# Editing an antibody Fv against a Bacteroidales thioredoxin

The target is thioredoxin from Bacteroidales.

Target sequence: MVAADASAPLGKGLVKNGLPVIVDFSAEWCPPCRKLKPIFTELKGVYAGKVDFVTVNVDSMPELSQDFRVESIPALIYLNAEGEEIYRSVGFQTGEQIKSDISKYFSK

Starting Fv, numbered sequentially along each chain: VH: QVQLVQSGAEVKKPGASVKVSCKASGYTSTYSSLHWVRQAPGQGLEWMGETFPGYDYTTYNEKFKGKATMTRDTSTSTAYMELSSLRSEDTAVYYCTIDLGREPGLRYWGQGTLVTVSS VL: DIVMTQTPLSLSVTPGQPASISCRSSQSLVDSDGNTYLEWYLQKPGQSPKLLIYKVSNRASGVPDRFSGSGSGTGFTLKISRVEAEDVGVYYCFQDGYIPSTFGGGTKLEIK

Folding the sequences together gives this model.
């Protein structure tokens, strides 16, 4: 029988420097993913030192996307500093929407 | 095989509105995108915006925010673009076109819809 | 907005001779994954545009191998190794990696 209550958070390996992380699950064949990349790059600069931004290609890292149960892309998964998922969005999101979600879920 | 069939030519007076339709057949991919492109008489191509059918979301060229409204009806596989408060400079051919997602590029184009705005 | 500047504005080519069309973007089109969504289109007289090249150098299905694309960063070239009468029309470069997506101004190709 598995002792599931002692398991490390799924996203623990994605957390660096003790910062919360937004993980963008993406692929090259995905048009909304292409348009999200510049937005993600801009926000990475805006939130430097406060929120880390990581892009995962579902074709090169299929096991990671399976572990997070990513069934549709783009998907943005919000991890707290412990690597626990606290929120996710599926589909294209504007920079304003992402900033709003950061404020809501990553406050303090 | 994907085909895009657009509604017919329209002649409108300034101040009116027009709704151009684009019916897609053979188009089933959630990850494709549908774009609207205009071409004024004797001019080049101008990107107006893009819809992501699987996500009910639209990105607009800022130049056309407030002028164009892009919607869709999934039950009929039809996209629409409505132009409001028409002026003579809105006279153009309006195209719908699709990027299928598996490979980049606007691979399928509608035949174009001429909208003429005359005073 | 990314400005796409095409040169020349027009060219007149003897059948069988090569042609070259340039497109320059106002900023690098290389994204964070190293991809460049730079495309070339031909609009023949009275027709809808048709995709020729995607991602800088890939020919679309059914496009003759006399068409080739090249370039990186901000500078891109479409070459036709041997122009034929059916190649007449206006050529456009297009970037589709950044919002708003933008076309170049077009290059008209005519046969002498």
């Amino acid at each position: 029988m598995v002792a599931a209550d002692a398991s490390a958070p799924l996203g623990k390996g994605l957390v660096k420097n003790g910062l919360p992380v937004i993980v963008d699950f993406s692929a090259e064949w995905c048009p909304p993913c292409r348009k999200l990349k510049p937005i993600f790059t801009e926000l990475k600069g805006v939130y430097a030192g406060k929120v880390d931004f990581v892009t995962v290609n579902v074709d090169s890292m299929p096991e990671l996307s399976q572990d997070f149960r990513v069934e549709s892309i783009p998907a943005l998964i919000y991890l707290n500093a412990e690597g626990e998922e606290i929120y996710r969005s599926v589909g294209f999101q504007t920079g304003e929407q992402i900033k709003s979600d950061i404020s809501k879920y990553f406050s303090k | 095989q994907v085909q895009l069939v657009q509604s017919g030519a329209e002649v409108k007076k300034p101040g009116a509105s027009v709704k151009v339709s684009c019916k897609a057949s053979g188009y089933t991919s959630t990850y494709s995108s549908l774009h609207w492109v205009r071409q004024a008489p004797g001019q080049g191509l101008e990107w107006m915006g893009e819809t992501f059918p699987g996500y009910d979301y639209t990105t607009y060229n800022e130049k056309f925010k407030g002028k164009a409204t892009m919607t869709r009806d999934t039950s009929t596989s039809t996209a629409y673009m409505e132009l409001s408060s028409l002026r003579s400079e809105d006279t153009a051919v309006y195209y719908c076109t699709i990027d299928l997602g598996r490979e980049p590029g606007l691979r399928y184009w509608g035949q174009g819809t001429l909208v003429t705005v005359s005073s | 907005d990314i400005v796409m500047t095409q040169t020349p504005l027009s060219l007149s080519v003897t059948p069988g001779q090569p042609a070259s069309i340039s497109c320059r973007s106002s900023q690098s089109l290389v994204d964070s994954d190293g991809n460049t969504y730079l495309e070339w289109y031909l609009q023949k007289p009275g027709q809808s545009p048709k995709l020729l090249i995607y991602k800088v150098s890939n020919r679309a299905s059914g496009v003759p191998d006399r068409f080739s694309g090249s370039g990186s960063g901000t500078g891109f070239t479409l070459k036709i190794s041997r122009v034929e009468a059916e190649d007449v029309g206006v050529y456009y470069c297009f970037q589709d990696g950044y919002i708003p997506s933008t076309f170049g101004g077009g290059t008209k190709l005519e046969i002498k």

All structures and outcomes here are model predictions, and none has been checked by experiment.

## The light-chain CDR3 beside the target helix

Trial 1 is light-chain G97->L. The glycine only grazes R34, K35 and P38 in a target helix. The edit is computed to be favorable and becomes the baseline. Leucine rests against R34 and P38, and heavy-chain S33 gains contact with target P31. The added side chain probably fills space beside the proline ring and the nonpolar stem of the arginine.

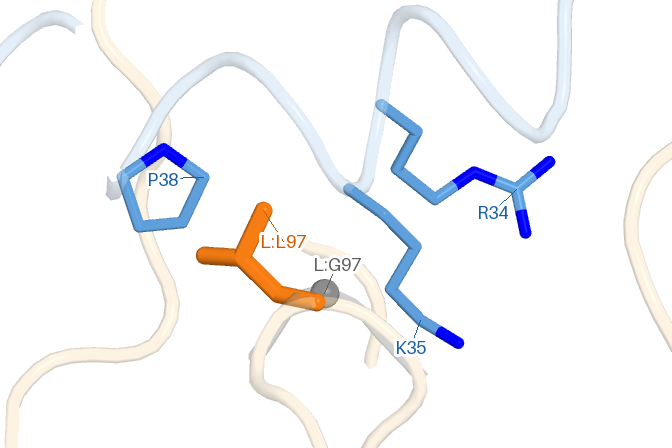
Light-chain G97->L near target R34, K35 and P38, with the old side chain gray, the new one orange and target residues blue. Throughout, dashed lines are the polar contacts of just the one model drawn; some don't hold up in repeat predictions, and the text doesn't count them.

## Heavy-chain contacts around target W29 and P31

Trial 2 makes heavy-chain R102->Y in CDR3, where the arginine lies against target W29. Predicted affinity falls. Tyrosine hardly reaches W29, and heavy-chain S33 loses P31. A flexible arginine may settle along the tryptophan more easily than a rigid ring can.

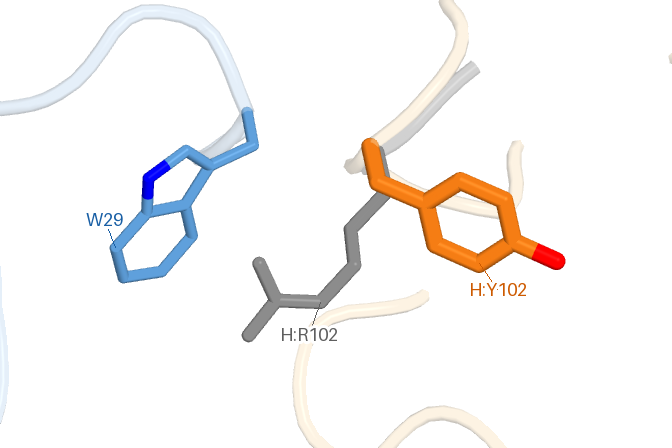
Heavy-chain R102->Y beside target W29.

In trial 3, heavy-chain F52->H replaces a CDR2 ring that covers target P31 and P32. The result is a poorer predicted binder. Histidine keeps only P32; heavy-chain Y57 picks up that proline too, while heavy-chain Y55 loses target G91. The smaller, more polar ring is likely a worse match for this hydrophobic patch.

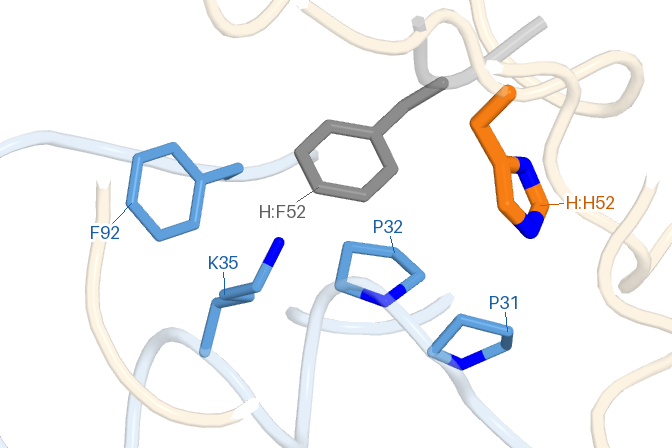
Heavy-chain F52->H with target P31, P32, K35 and F92.

## Light-chain contacts with target R34, K35 and K37

Trial 4 is light-chain Y37->W in CDR1, where tyrosine leans on target R34. This is a predicted gain, and it joins light-chain L97 in the baseline. Tryptophan touches the same residue, so the contacts alone do not explain the change. Its broader ring may offer the arginine more surface for packing or a cation–π interaction.

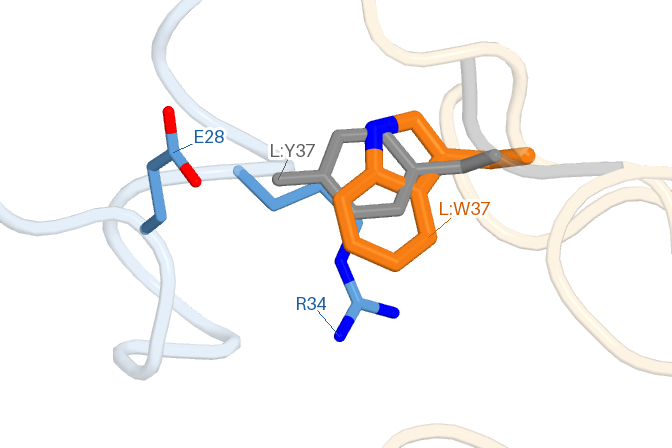
Light-chain Y37->W near target E28 and R34.

Trial 5 makes light-chain I99->L in CDR3. The isoleucine sits against target K35 and F92. The swap is predicted to be deleterious. Leucine loses F92 and only brushes K35. Heavy-chain Y57 gains a hydrogen bond to the F92 backbone, but heavy-chain S33 loses P31. Since the two side chains are isomers, the position of the branch seems to matter here.

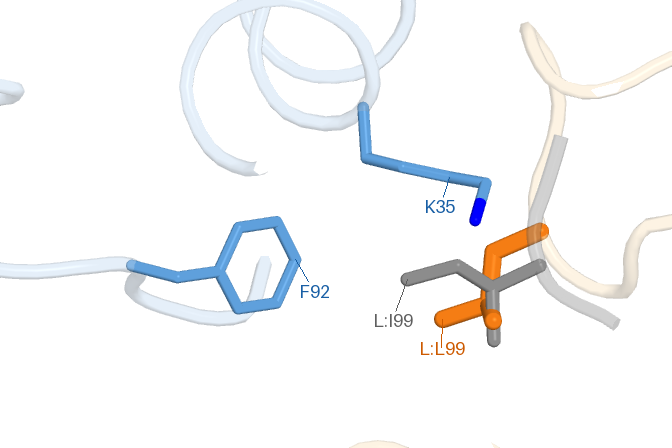
Light-chain I99->L with target K35 and F92.

Light-chain S101->A, trial 6, alters a CDR3 serine that hydrogen-bonds to target K35. Predicted affinity falls sharply. Alanine makes no lasting target contact, and heavy-chain S33 again loses P31. Without the hydroxyl, the lysine's charged tip probably lacks a partner that it needs when enclosed by the binder.

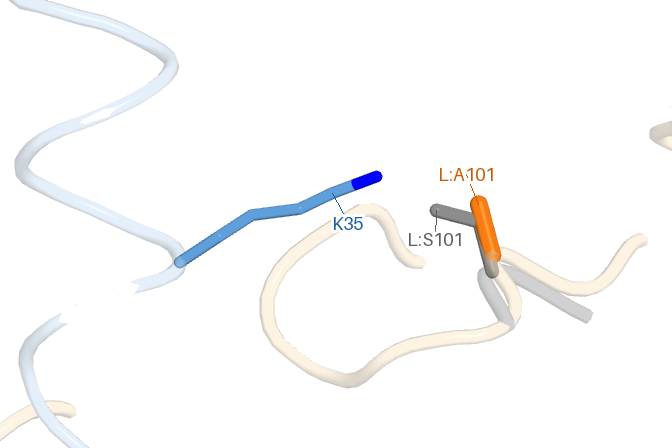
Light-chain S101->A beside target K35.

Trial 7 is light-chain D31->N in CDR1. The aspartate lies against target K37 and forms a salt bridge with it. The predicted loss is large. Asparagine still touches K37, but its bridge is gone, as is the one from light-chain D33. With shape nearly unchanged, charge is the likely cause, and the two aspartates may hold the lysine in place together.

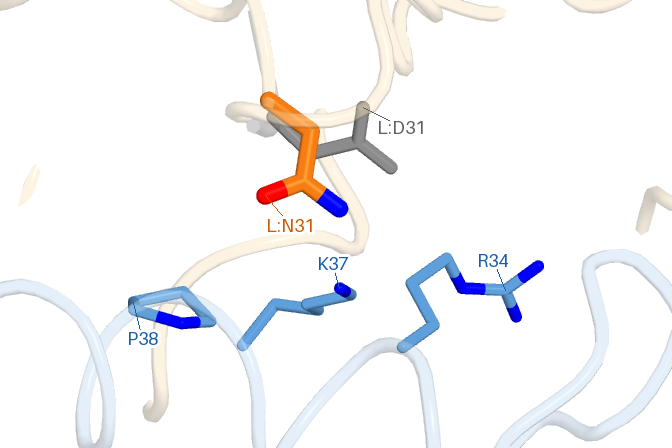
Light-chain D31->N near target R34, K37 and P38.

Trial 8 returns to CDR3 with light-chain L97->F, where leucine contacts target R34 and P38. The edit is predicted to be neutral, and the baseline keeps leucine. Phenylalanine reaches the same residues, and light-chain W37 gains contact with target E28. Taken with trial 1, this suggests that the site rewards hydrophobic bulk but gains nothing further from a ring.

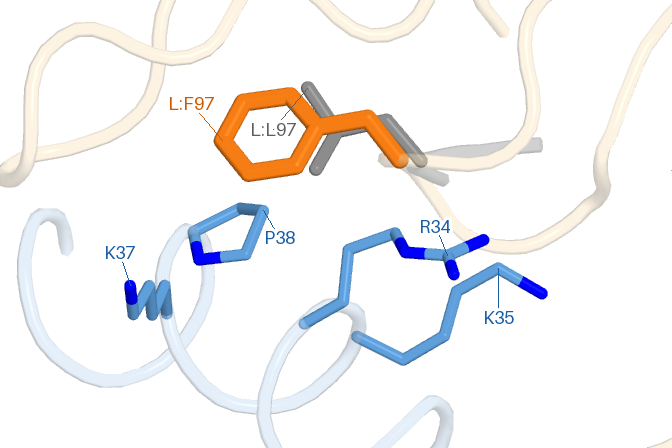
Light-chain L97->F with target R34, K35, K37 and P38.

## The tip of the light-chain CDR1

In trial 9, light-chain D33->N changes the other aspartate that forms a salt bridge with target K37. It is computed to be unfavorable. Asparagine only skims target E28 and K37, and light-chain D31 loses its bridge as well. This mirrors trial 7 at a smaller predicted cost and supports the idea that the aspartates work as a pair.

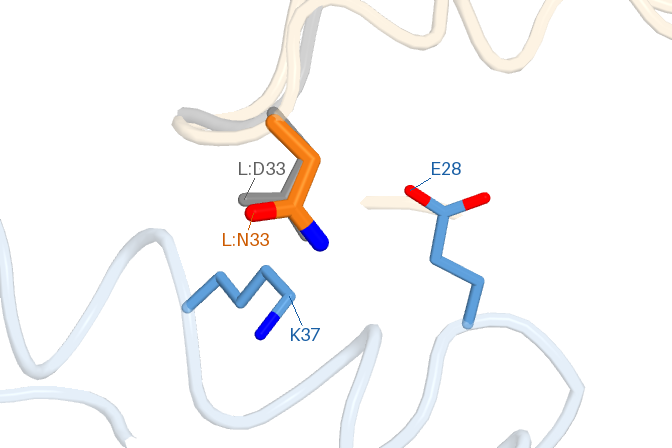
Light-chain D33->N near target E28 and K37.

Trial 10 is light-chain S32->P, between those aspartates. The serine has only faint contact with target K37 and T41. A predicted loss follows. Proline sits more firmly against K37, so the contacts give no clear reason. Its ring restricts the backbone and removes an amide hydrogen, which may not suit this loop.

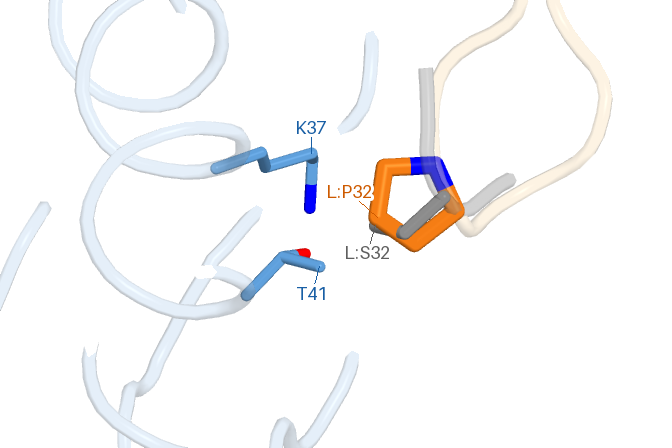
Light-chain S32->P with target K37 and T41.

Trial 11, light-chain D33->R, reverses the charge of the aspartate paired with target K37. This is a far poorer predicted binder. The complex cannot be modelled reliably, so the arginine's contacts are unknown. Repulsion from K37 is plausible and would explain why a positive charge fares worse than neutral asparagine, though the extra length could also contribute.

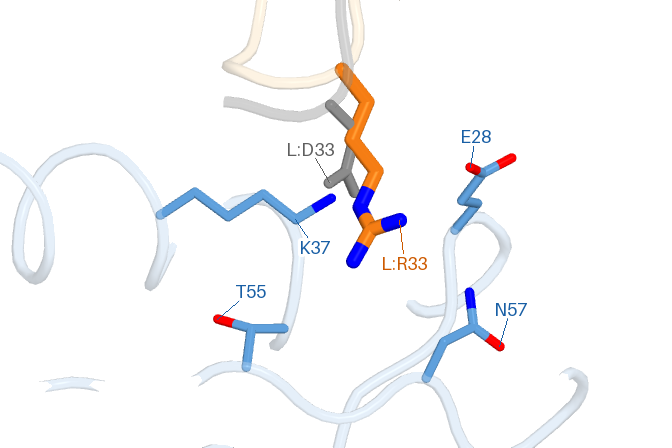
Light-chain D33->R near target E28, K37, T55 and N57.

## The heavy-chain loops

Trial 12 makes heavy-chain P53->I in CDR2, where the proline has no consistent contact with the target. Predicted affinity rises greatly, and the edit enters the baseline. Isoleucine makes no consistent contact either, but heavy-chain F52 now reaches target K35, heavy-chain Y55 reaches P32, and light-chain W37 reaches E28. The effect is presumably indirect: releasing the proline's constraint, or changing the packing within the loop, may seat the neighboring rings better.

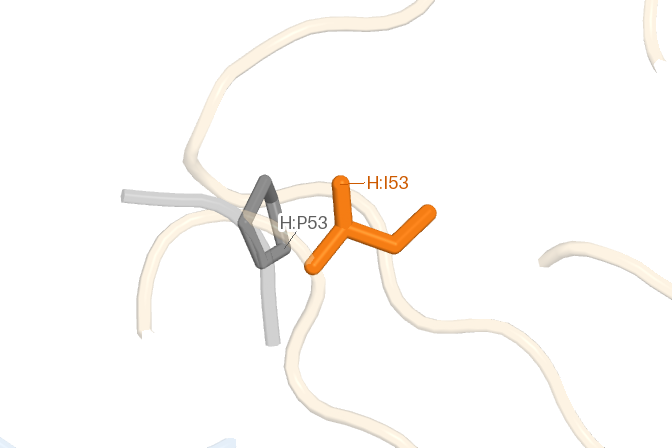
Heavy-chain P53->I, with no target residue close enough to be drawn.

Trial 13 is heavy-chain G101->V in CDR3, where glycine lightly touches target W29 and P31. The edit is computed to be strongly unfavorable. Valine presses against W29, but heavy-chain Y31 loses target C30, and heavy-chain S33 and F52 both lose P31. Light-chain D33 also ends up near the like-charged target E28. The branched side chain probably props the interface apart or distorts a backbone that needs glycine.

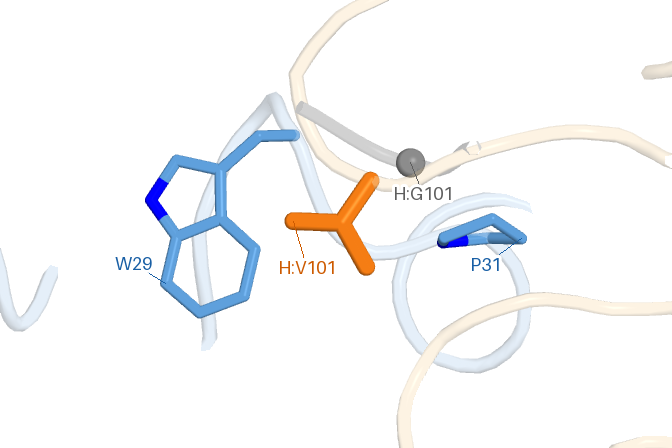
Heavy-chain G101->V with target W29 and P31.

In trial 14, heavy-chain Y31->F alters a CDR1 tyrosine that contacts target W29, C30 and I73 and hydrogen-bonds to the I73 backbone. Predicted affinity drops. Phenylalanine keeps W29 and I73 but loses C30 and the hydrogen bond. Heavy-chain Y55 gains a hydrogen bond to target S72, apparently too little to compensate. The hydroxyl likely anchors the ring against the target loop.

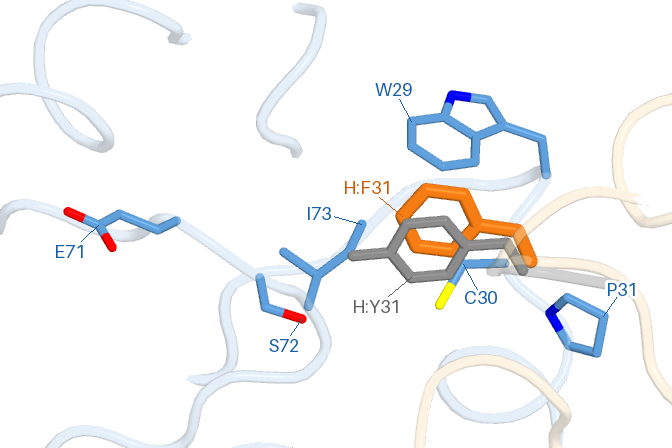
Heavy-chain Y31->F among target W29, C30, P31, E71, S72 and I73.

## The light-chain CDR3 at target R34 and K35

Trial 15 is light-chain D96->N. The aspartate forms salt bridges with target R34 and K35, and its backbone hydrogen-bonds to R34. Predicted affinity is about unchanged, and the baseline keeps aspartate. Asparagine gives up those interactions but hydrogen-bonds to K35. The charge may be dispensable because, in the baseline, heavy-chain D99 and E50 already pair with R34 and K35, respectively.

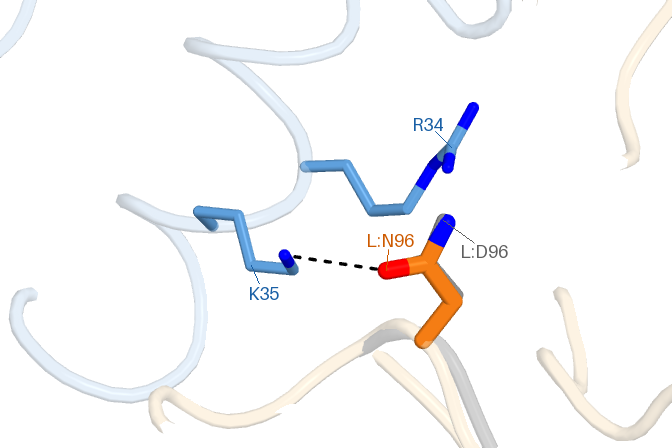
Light-chain D96->N beside target R34 and K35.

## The resulting design

The best design carries light-chain G97->L, light-chain Y37->W and heavy-chain P53->I. It is a far better predicted binder than the starting Fv, and its interface is modelled with confidence.

Final sequence: VH: QVQLVQSGAEVKKPGASVKVSCKASGYTSTYSSLHWVRQAPGQGLEWMGETFIGYDYTTYNEKFKGKATMTRDTSTSTAYMELSSLRSEDTAVYYCTIDLGREPGLRYWGQGTLVTVSS VL: DIVMTQTPLSLSVTPGQPASISCRSSQSLVDSDGNTWLEWYLQKPGQSPKLLIYKVSNRASGVPDRFSGSGSGTGFTLKISRVEAEDVGVYYCFQDLYIPSTFGGGTKLEIK

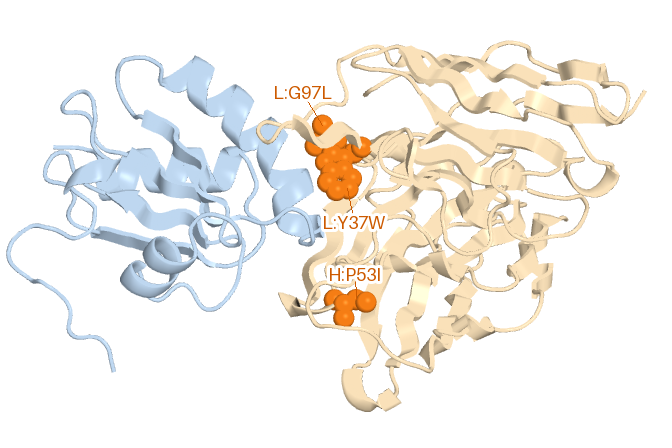
The whole final complex, with the target pale blue, the binder pale orange and side chains that differ from the start shown as orange spheres.

## What this target wants from a binder

Along the basic helix, the predictions favor acidic and polar partners. Target K37 wants aspartates at both light-chain 31 and 33. Target K35 wants the hydroxyl of light-chain S101 and also pairs with heavy-chain E50, while R34 pairs with heavy-chain D99; neither heavy-chain acid is varied here. Light-chain 96 accepts an acid or an amide. Nonpolar bulk around these charges is also favored: tryptophan at light-chain 37 against R34, leucine or phenylalanine at light-chain 97 against R34 and P38, and isoleucine at light-chain 99 against K35 and F92.

Over target W29, P31, P32 and I73, the predictions favor tyrosine at heavy-chain 31, phenylalanine at heavy-chain 52 and arginine at heavy-chain 102, with glycine leaving room at heavy-chain 101. Heavy-chain Y55, Y57 and T59 extend this surface toward target V90, G91 and F92. Just behind it, isoleucine is strongly preferred to proline at heavy-chain 53.

The predictions argue against neutralizing or reversing the charges facing target K37, putting proline between them, removing the hydroxyls of light-chain S101 or heavy-chain Y31, and adding a branched side chain at heavy-chain 101.